Scientist: The target is a beta-lactamase-inhibitor-like PepSY-like domain-containing protein from Adhaeribacter.

Target sequence: MKKVIYTVLLVTGLSVSTFAADDYRYSKEVKASSIAKAQFNDLYTGATNVSWVVTDKFQKAFFNLDGVNMTAFYDLDGNHLATTQVGKTNQLSEVALARIAKTYKGYEISKVIQYNSESTVYFVDLKKGEKEVLVRVMPDNYVYFFKQLK

Starting minibinder: RRRRNRRRFRRLYRELRRALSPDQLRQLEFFFRQFRRFRRRRRRRRRSRSRSRSRRILRRILSELLILMIFMADDNDELLDLFIELYRLIRRQQ

This is the structural model for those sequences.
């Protein structure tokens, strides 16, 4: 049986309640958490509503910075891997927007997710009726299909 | 040692093929080609100013696996475990 919380993850990717719970008790890597917290505090000065979820797979910090909900991902050694945040349609270039409109006629942009690692990638949730797809916009403004959500 | 990692990689790839859509597999196969080129270059290198290039290729592969873990496997713990195992295996290639 699939967990109720996975649907929230697929759509938002930033829900704190999705990961807050029972996995926290399985954290064994106190050293790694200290390293991750130190890197987090150095990088995200002024973060609020910080909540950590640490599992045997990842260390995740859910937080708000300047009114934007964000999630920072760390490996178990405490190295920063990536940060996701709620994005805005106006962060997409006119070229990328035109390519979305051409390829996904009749789809509306429902949500933008900014993914930051070595470069910035935008994931764009597109809806048309009951259909929903996730596409990614690369730094060169080309749009690639990523996943069918519905 | 290298034979064990190669067998583990092939097993993980077969399991991912069962769990992923055709489009997800095409994306994954692209990055596995980059990974195989990375391994070939390390074996055949004439020395080895290629080390920084190899690290960039490895980081790209790991970054794409992370995207898959974050955005494709979050509703499937078995798939997530497969991606994490693959991530660890590739990371050890440094």
């Amino acid at each position: 049986m699939k967990k109720v919380i996975y649907t929230v993850l697929l759509v938002t990717g930033l829900s704190v309640s999705t990961f807050a719970a029972d996995d926290y008790r399985y954290s064994k890597e106190v050293k790694a958490s200290s390293i991750a917290k130190a890197q987090f505090n150095d990088l995200y000065t002024g973060a609020t509503n910080v909540s950590w979820v640490v599992t045997d797979k990842f260390q995740k910090a859910f937080f708000n910075l300047d009114g934007v909900n964000m999630t920072a991902f760390y490996d178990l050694d405490g190295n920063h891997l990536a940060t996701t945040q709620v994005g805005k349609t106006n962060q997409l270039s006119e070229v990328a927007l035109a390519r979305i409109a051409k390829t996904y006629k009749g789809y509306e942009i429902s949500k933008v997710i900014q993914y930051n690692s070595e470069s910035t990638v935008y994931f764009v949730d597109l809806k048309k009726g009951e259909k929903e797809v996730l596409v990614r916009v690369m730094p060169d403004n080309y749009v690639y299909f990523f996943k069918q959500l519905k | 040692r290298r034979r064990r990692n190669r067998r583990r990689f092939r097993r993980l790839y077969r399991e991912l093929r069962r769990a992923l859509s055709p489009d997800q597999l095409r994306q994954l196969e692209f990055f596995f080609r980059q990974f195989r080129r990375f391994r070939r270059r390390r074996r055949r290198r004439r020395r080895s100013r290629s080390r920084s290039r190899s690290r960039r290729i490895l980081r790209r592969i790991l970054s794409e696996l992370l995207i898959l873990m974050i955005f494709m496997a979050d509703d499937n713990d078995e798939l997530l475990d497969l991606f994490i195992e693959l991530y660890r295996l590739i990371r050890r290639q440094q």

Structures and outcomes here are computed rather than measured, with each effect judged by comparing predicted interfaces.

What happens with the binder replacements S63I and M69D in helix 3, plus Y87F in helix 4?

Colleague: Predicted binding is much weaker, so the start remains the working design. Binder S63 and Y87 only graze the target, while M69 rests against target F58. Putting a charge beside that ring may be costly, but the mutant has no reliable pose, and the three effects cannot be separated.

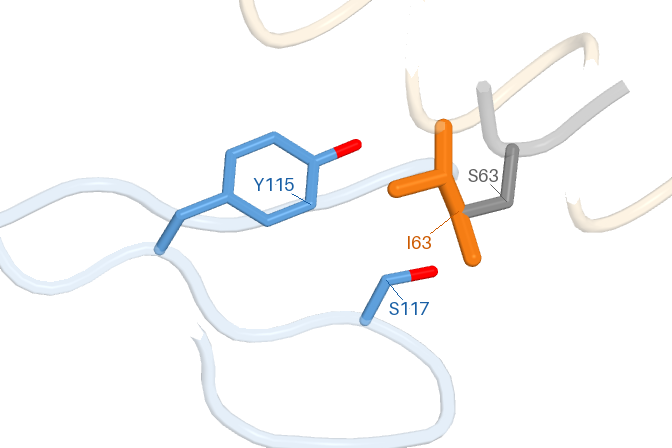
S63I laid onto the earlier pose near target Y115 and S117, with the old side chain gray, the new one orange and target residues blue. These views use one predicted model apiece and draw its polar contacts as dashes; the text follows the consensus of the predictions, so the two can differ.

Scientist: What about E64D and L68K, both in helix 3?

Colleague: The pair is computed to be strongly unfavorable and is dropped. Binder E64 forms a salt bridge with target R136, and L68 lightly touches target F146. The shorter aspartate might not reach the arginine, and lysine would bring charge to an aromatic surface, though the mutant's placement is too uncertain to tell.

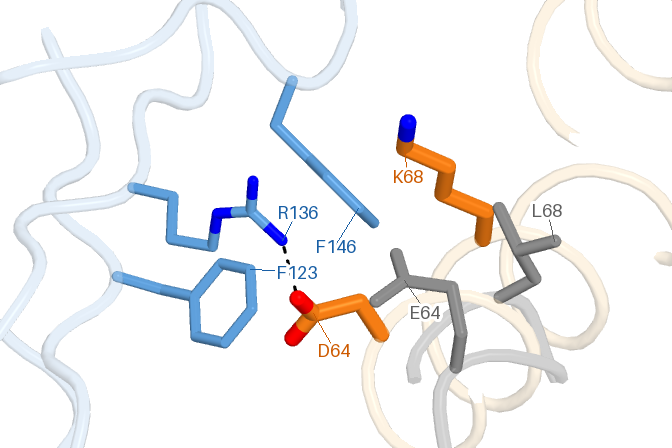
E64D and L68K with target F123, R136 and F146.

Scientist: And L68D and F71V in helix 3, with Y87K?

Colleague: Predicted binding is far weaker, and the working design stays. Binder L68 and Y87 make only slight contact, but F71 nestles among target I113, Y115, F123 and F146, and its backbone hydrogen-bonds to target K147. Valine would probably underfill that hydrophobic patch. With no dependable pose, the two new charges are suspects too.

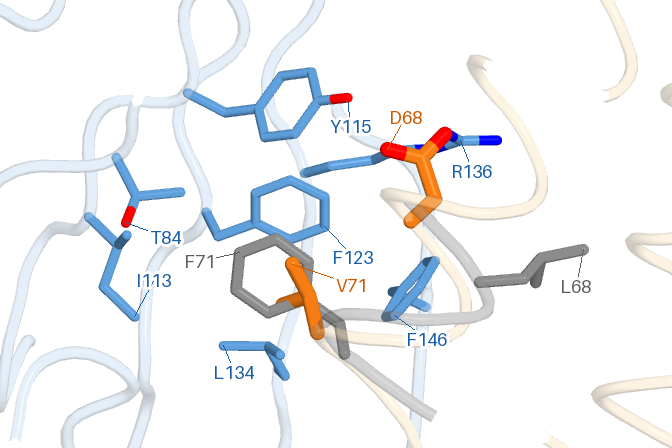
F71V and L68D laid onto the earlier pose, near target I113, Y115, F123 and F146.

Scientist: How does S63Y with F71L fare?

Colleague: It is computed to be unfavorable and is not kept. Tyrosine adds bulk where binder S63 skims target Y115 and S117, while leucine keeps position 71 hydrophobic but removes its ring. Shape may matter at either site, although the new contacts cannot be assigned with confidence.

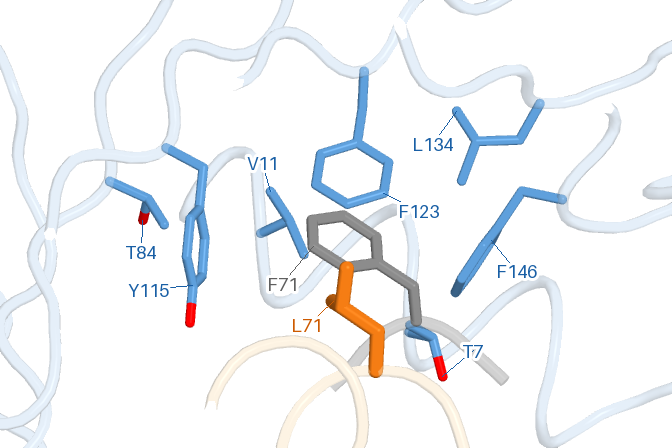
F71L with target Y115, F123, L134 and F146.

Scientist: Suppose F71A comes with D81L and Y87N in helix 4?

Colleague: That mutant has much weaker predicted binding and is set aside. Alanine removes the binder's F71 ring, and leucine cannot reproduce the salt bridge from binder D81 to target K57. Either loss could contribute, but no trustworthy pose emerges.

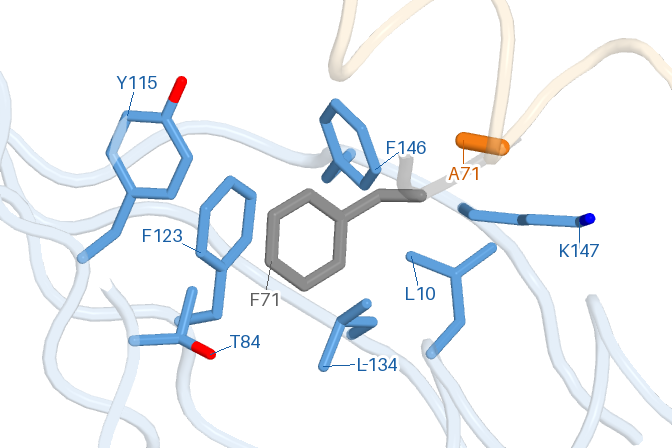
F71A with target Y115, F123, L134 and F146.

Scientist: What do L80M and I84E do in helix 4?

Colleague: Predicted binding is stronger, and this becomes the working design. Both original residues lie against target K57. Binder E84 keeps that contact and adds a salt bridge, plausibly suiting both the lysine's hydrocarbon stem and its charged tip, while M80 meets target Y6. The pose also shifts, pairing binder R60 with target E118 and bringing binder F71 against target L134, so neither replacement earns sole credit.

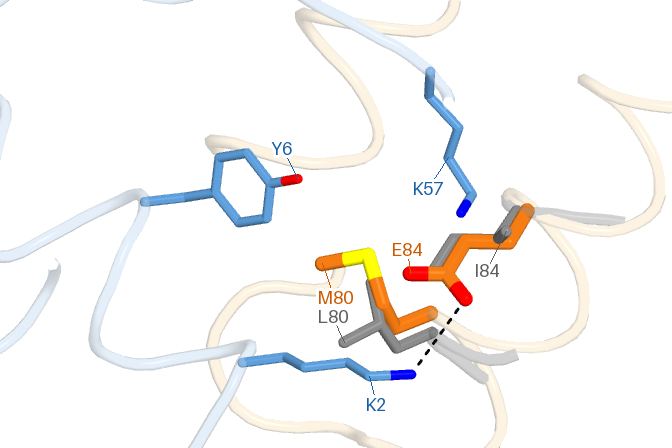
I84E and L80M near target K2, Y6 and K57, with the old binder laid onto the new pose.

Scientist: From there, what about R60A in helix 3 with E84Q?

Colleague: The combination is computed to be unfavorable, so R60 and E84 stay. Alanine loses the salt bridge to target E118. Glutamine still leans on target K57 but has no charge to pair with it. Losing both bridges is a likely explanation, though the pose moves as well.

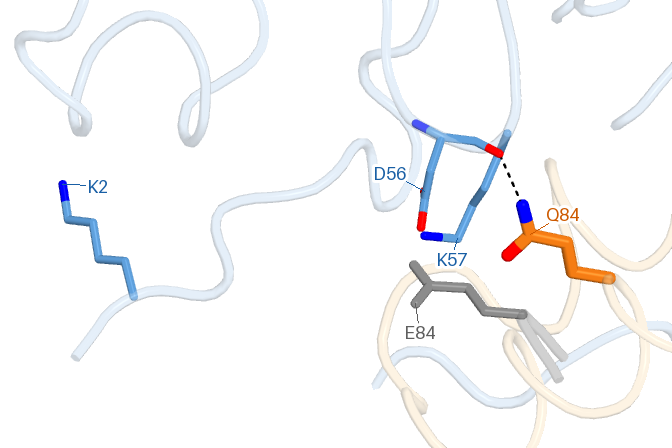
E84Q with target K2, D56 and K57.

Scientist: And D23Y in helix 2, together with L68V?

Colleague: Predicted binding is weaker, and neither is retained. Binder Y23 keeps the contact with target F145 and adds packing and a hydrogen bond at target Q148. However, the shorter V68 loses its light touch on target F146, and in the shifted pose binder Q27 no longer hydrogen-bonds to target R136. Those losses may outweigh the gains.

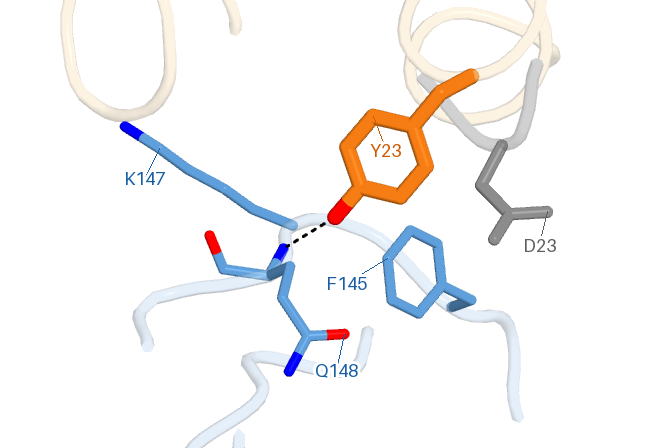
D23Y with target F145, K147 and Q148.

Scientist: How about R56I, L62K and M72F, all in helix 3?

Colleague: Together they are computed to be unfavorable, leaving the working design unchanged. Binder position 56 still only brushes target E118. Binder K62 keeps contact with target L81 and gains a salt bridge to target D75. Binder F72 lies against target F146 and K147 but lacks the backbone hydrogen bond that M72 makes to K147. Elsewhere, binder D74 loses its bridge to that lysine. These mixed changes do not clearly explain the result.

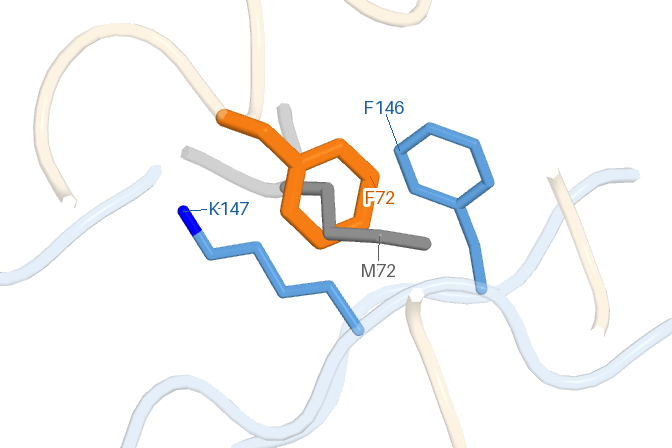
M72F with target F146 and K147.

Scientist: What if M72F is combined with D23S and E84K?

Colleague: Predicted binding is much weaker, so the mutant is discarded. Binder S23 hardly reaches target F145, and F72 again lacks the backbone bond to target K147. Binder K84 hydrogen-bonds to the backbone of target D56, but puts a like charge beside target K57 in place of a salt bridge. Repulsion may contribute, as may a shift that separates binder F71 from target I113.

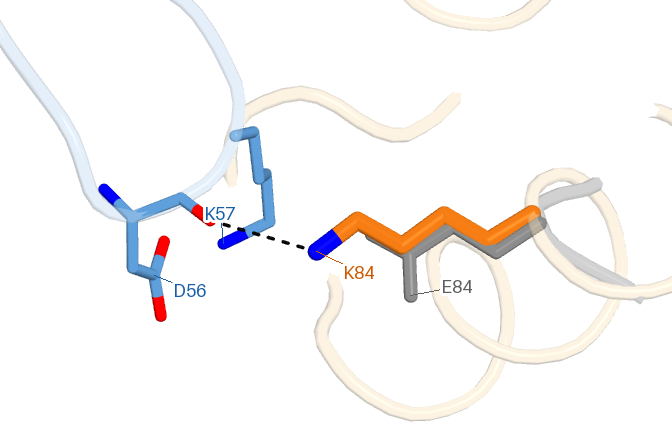
E84K near target D56 and K57, with the old binder laid onto the new pose.

Scientist: What comes of D23R and D81A, with D74G in the loop after helix 3?

Colleague: This mutant is computed to be favorable and becomes the working design. Binder R23 still rests on target F145, and position 81 has no steady contact before or after. Glycine gives up binder D74's contacts with target T7 and K147, while binder R60 gains packing against target E118. The contacts offer no clear reason for the improvement.

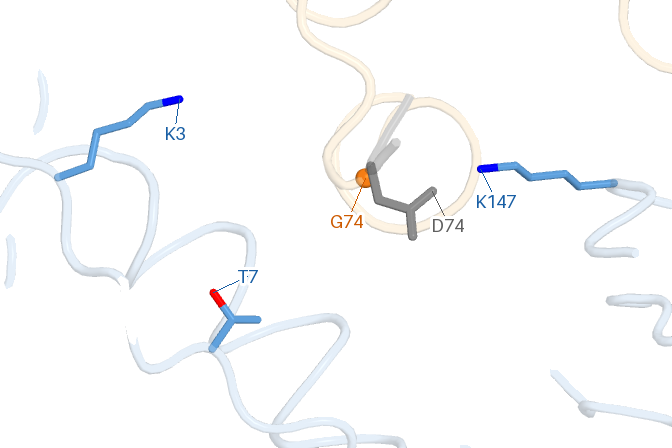
D74G with target K3, T7 and K147.

Scientist: On that background, what about R60M and F71Y?

Colleague: Far weaker binding is predicted, and both are rejected. Methionine cannot keep binder R60's salt bridge to target E118. Tyrosine adds a hydroxyl where binder F71 sits among target I113, Y115, F123, L134 and F146. Burying that polar group could be costly, but the mutant cannot be placed reliably.

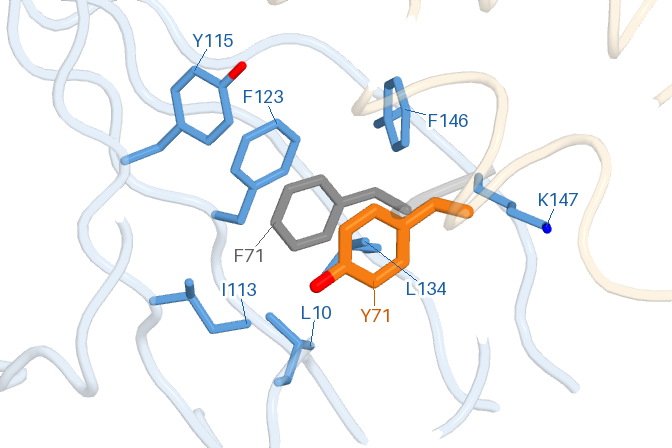
F71Y with target I113, Y115, F123, L134 and F146.

Scientist: And F71Y with F31M in helix 2?

Colleague: That is computed to be strongly unfavorable too, and is not carried forward. Binder position 31 has no steady target contact with either residue. In a shifted pose, binder Y71 keeps target F123, L134 and F146 but loses I113 and Y115. Both tyrosine mutants suggest that the hydroxyl fits poorly, although neither isolates it.

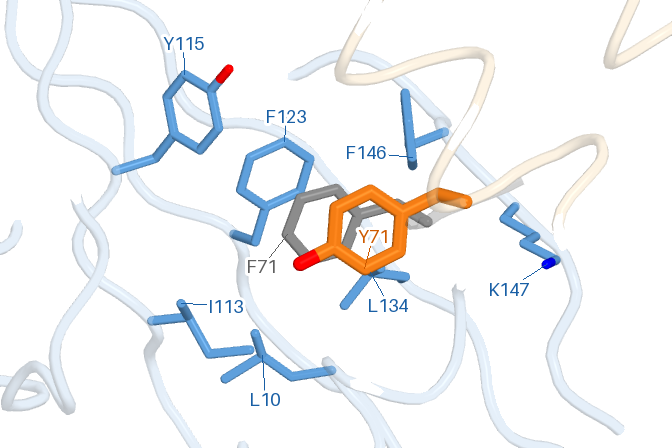
F71Y with target residues including I113, Y115 and F123.

Scientist: What happens with L68R, M72E and A73W, toward the end of helix 3?

Colleague: Predicted binding weakens sharply, so the working design stands. Binder M72 lies against target F146, L68 grazes the same ring, and A73 just reaches target K147. Two charges and a bulky tryptophan may suit that surface poorly, though there is no credible pose to confirm it.

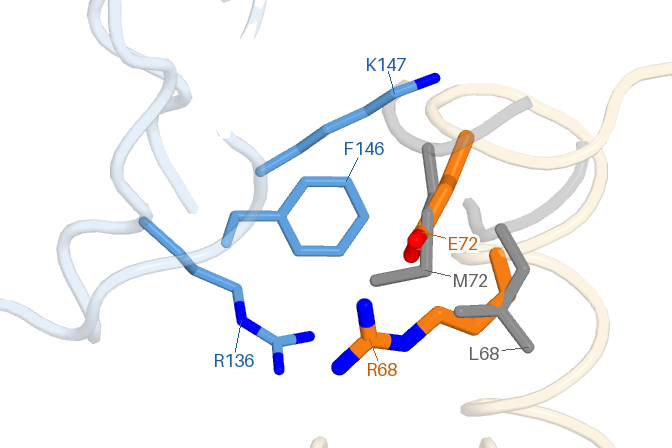
M72E and L68R with target R136, F146 and K147.

Scientist: How does E64L with M72V compare?

Colleague: It is computed to be highly unfavorable and is dropped. Leucine cannot form binder E64's salt bridge to target R136, and valine is shorter and less suited to a helix than the methionine touching target F146. The mutant's pose is unresolved, so both explanations remain inferences.

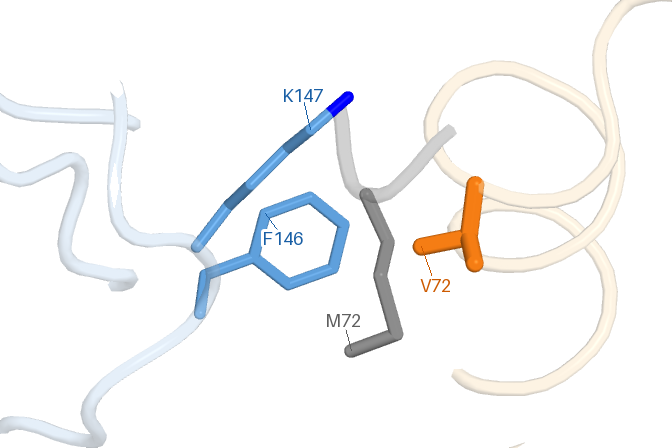
M72V with target F146 and K147.

Scientist: What about Q24D in helix 2, with E84I?

Colleague: Predicted binding is stronger, making this the working design. Binder Q24 only skims the target, whereas D24 forms a salt bridge with target K147. The pose is different, and the restored I84 lies against target F58 instead of K57, a natural pairing of hydrophobic groups. Since the earlier gain includes the opposite replacement, the preference at position 84 may depend on the pose, or the accompanying replacements may drive the gains.

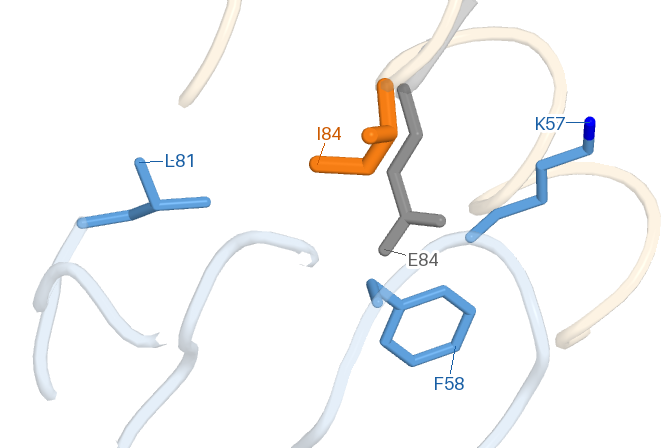
E84I near target K57, F58 and L81, with the old binder laid onto the new pose.

Scientist: And I57E with I67F, both in helix 3?

Colleague: Predicted binding is essentially unchanged, so neither is adopted. Binder position 57 makes no steady contact either way. Binder F67 keeps the isoleucine's contacts with target Y115, F123 and F146 and adds R136. There seems to be room for a ring, without an evident benefit.

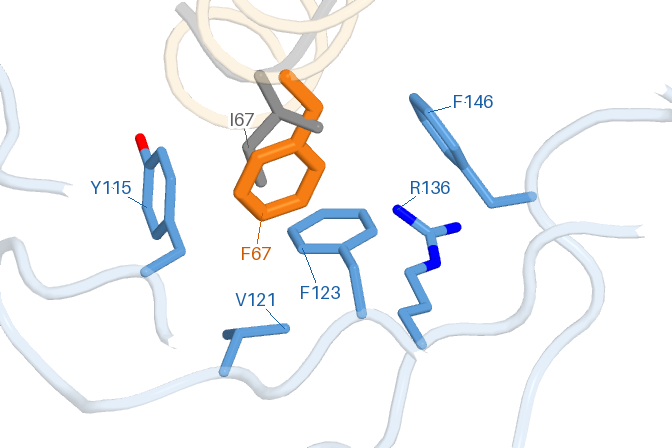
I67F with target Y115, F123, R136 and F146.

Scientist: What does I67Y do alongside F71I?

Colleague: The pair is computed to be unfavorable and is not kept. Binder Y67 touches the same target residues as F67, while I71 retains target F123 and F146 but loses I113 and L134. Poorer filling of that patch is a plausible cause, though the new hydroxyl at position 67 could also contribute.

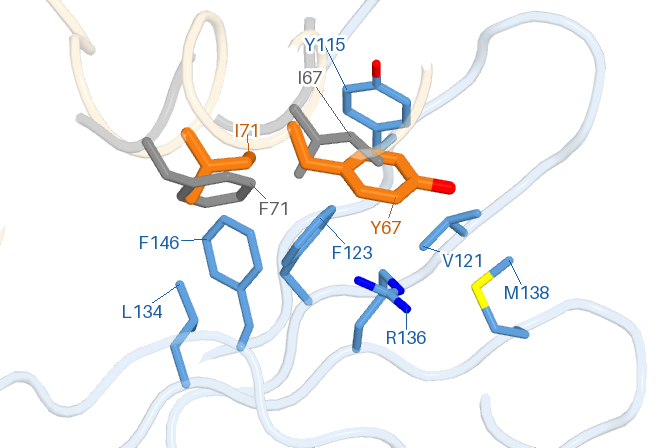
I67Y and F71I with target Y115, F123, L134, R136 and F146.

Scientist: Which design comes out best overall?

Colleague: The one carrying D23R, Q24D, D74G, L80M and D81A, with position 84 back at isoleucine. Its predicted binding is much stronger than the start's, and its interface is modelled with confidence.

Final sequence: RRRRNRRRFRRLYRELRRALSPRDLRQLEFFFRQFRRFRRRRRRRRRSRSRSRSRRILRRILSELLILMIFMAGDNDELMALFIELYRLIRRQQ

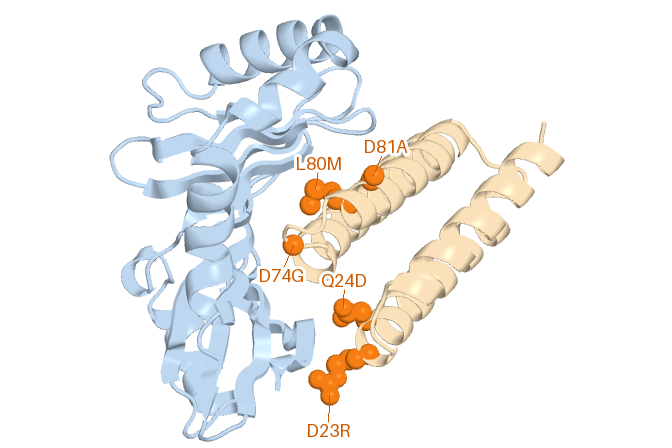
The whole final complex, with the target pale blue, the binder pale orange and side chains that differ from the start as orange spheres.

Scientist: So what does this target want from a binder?

Colleague: The predictions favor a hydrophobic face on helix 3, made of binder L66, I67, L68, I70 and F71, laid across the target's strands. Phenylalanine looks best at position 71, where it reaches target I113, F123, L134 and F146, while position 67 appears to accept isoleucine or phenylalanine. On helix 4, binder M80, A81 and I84 cover target F58, and binder Y87 meets target L81.

Around that core, the favored design pairs opposite charges: binder D24 with target K147, binder E64 with target R136, binder D77 with target K60, binder E85 with target K57, and binder R91 with target D75.

The predictions argue against shrinking binder F71 or giving it a hydroxyl, shortening or neutralizing E64, putting charges at binder positions 68, 69 or 72, and placing lysine at 84. Because every mutant combines replacements, these preferences are inferred from patterns rather than established one position at a time.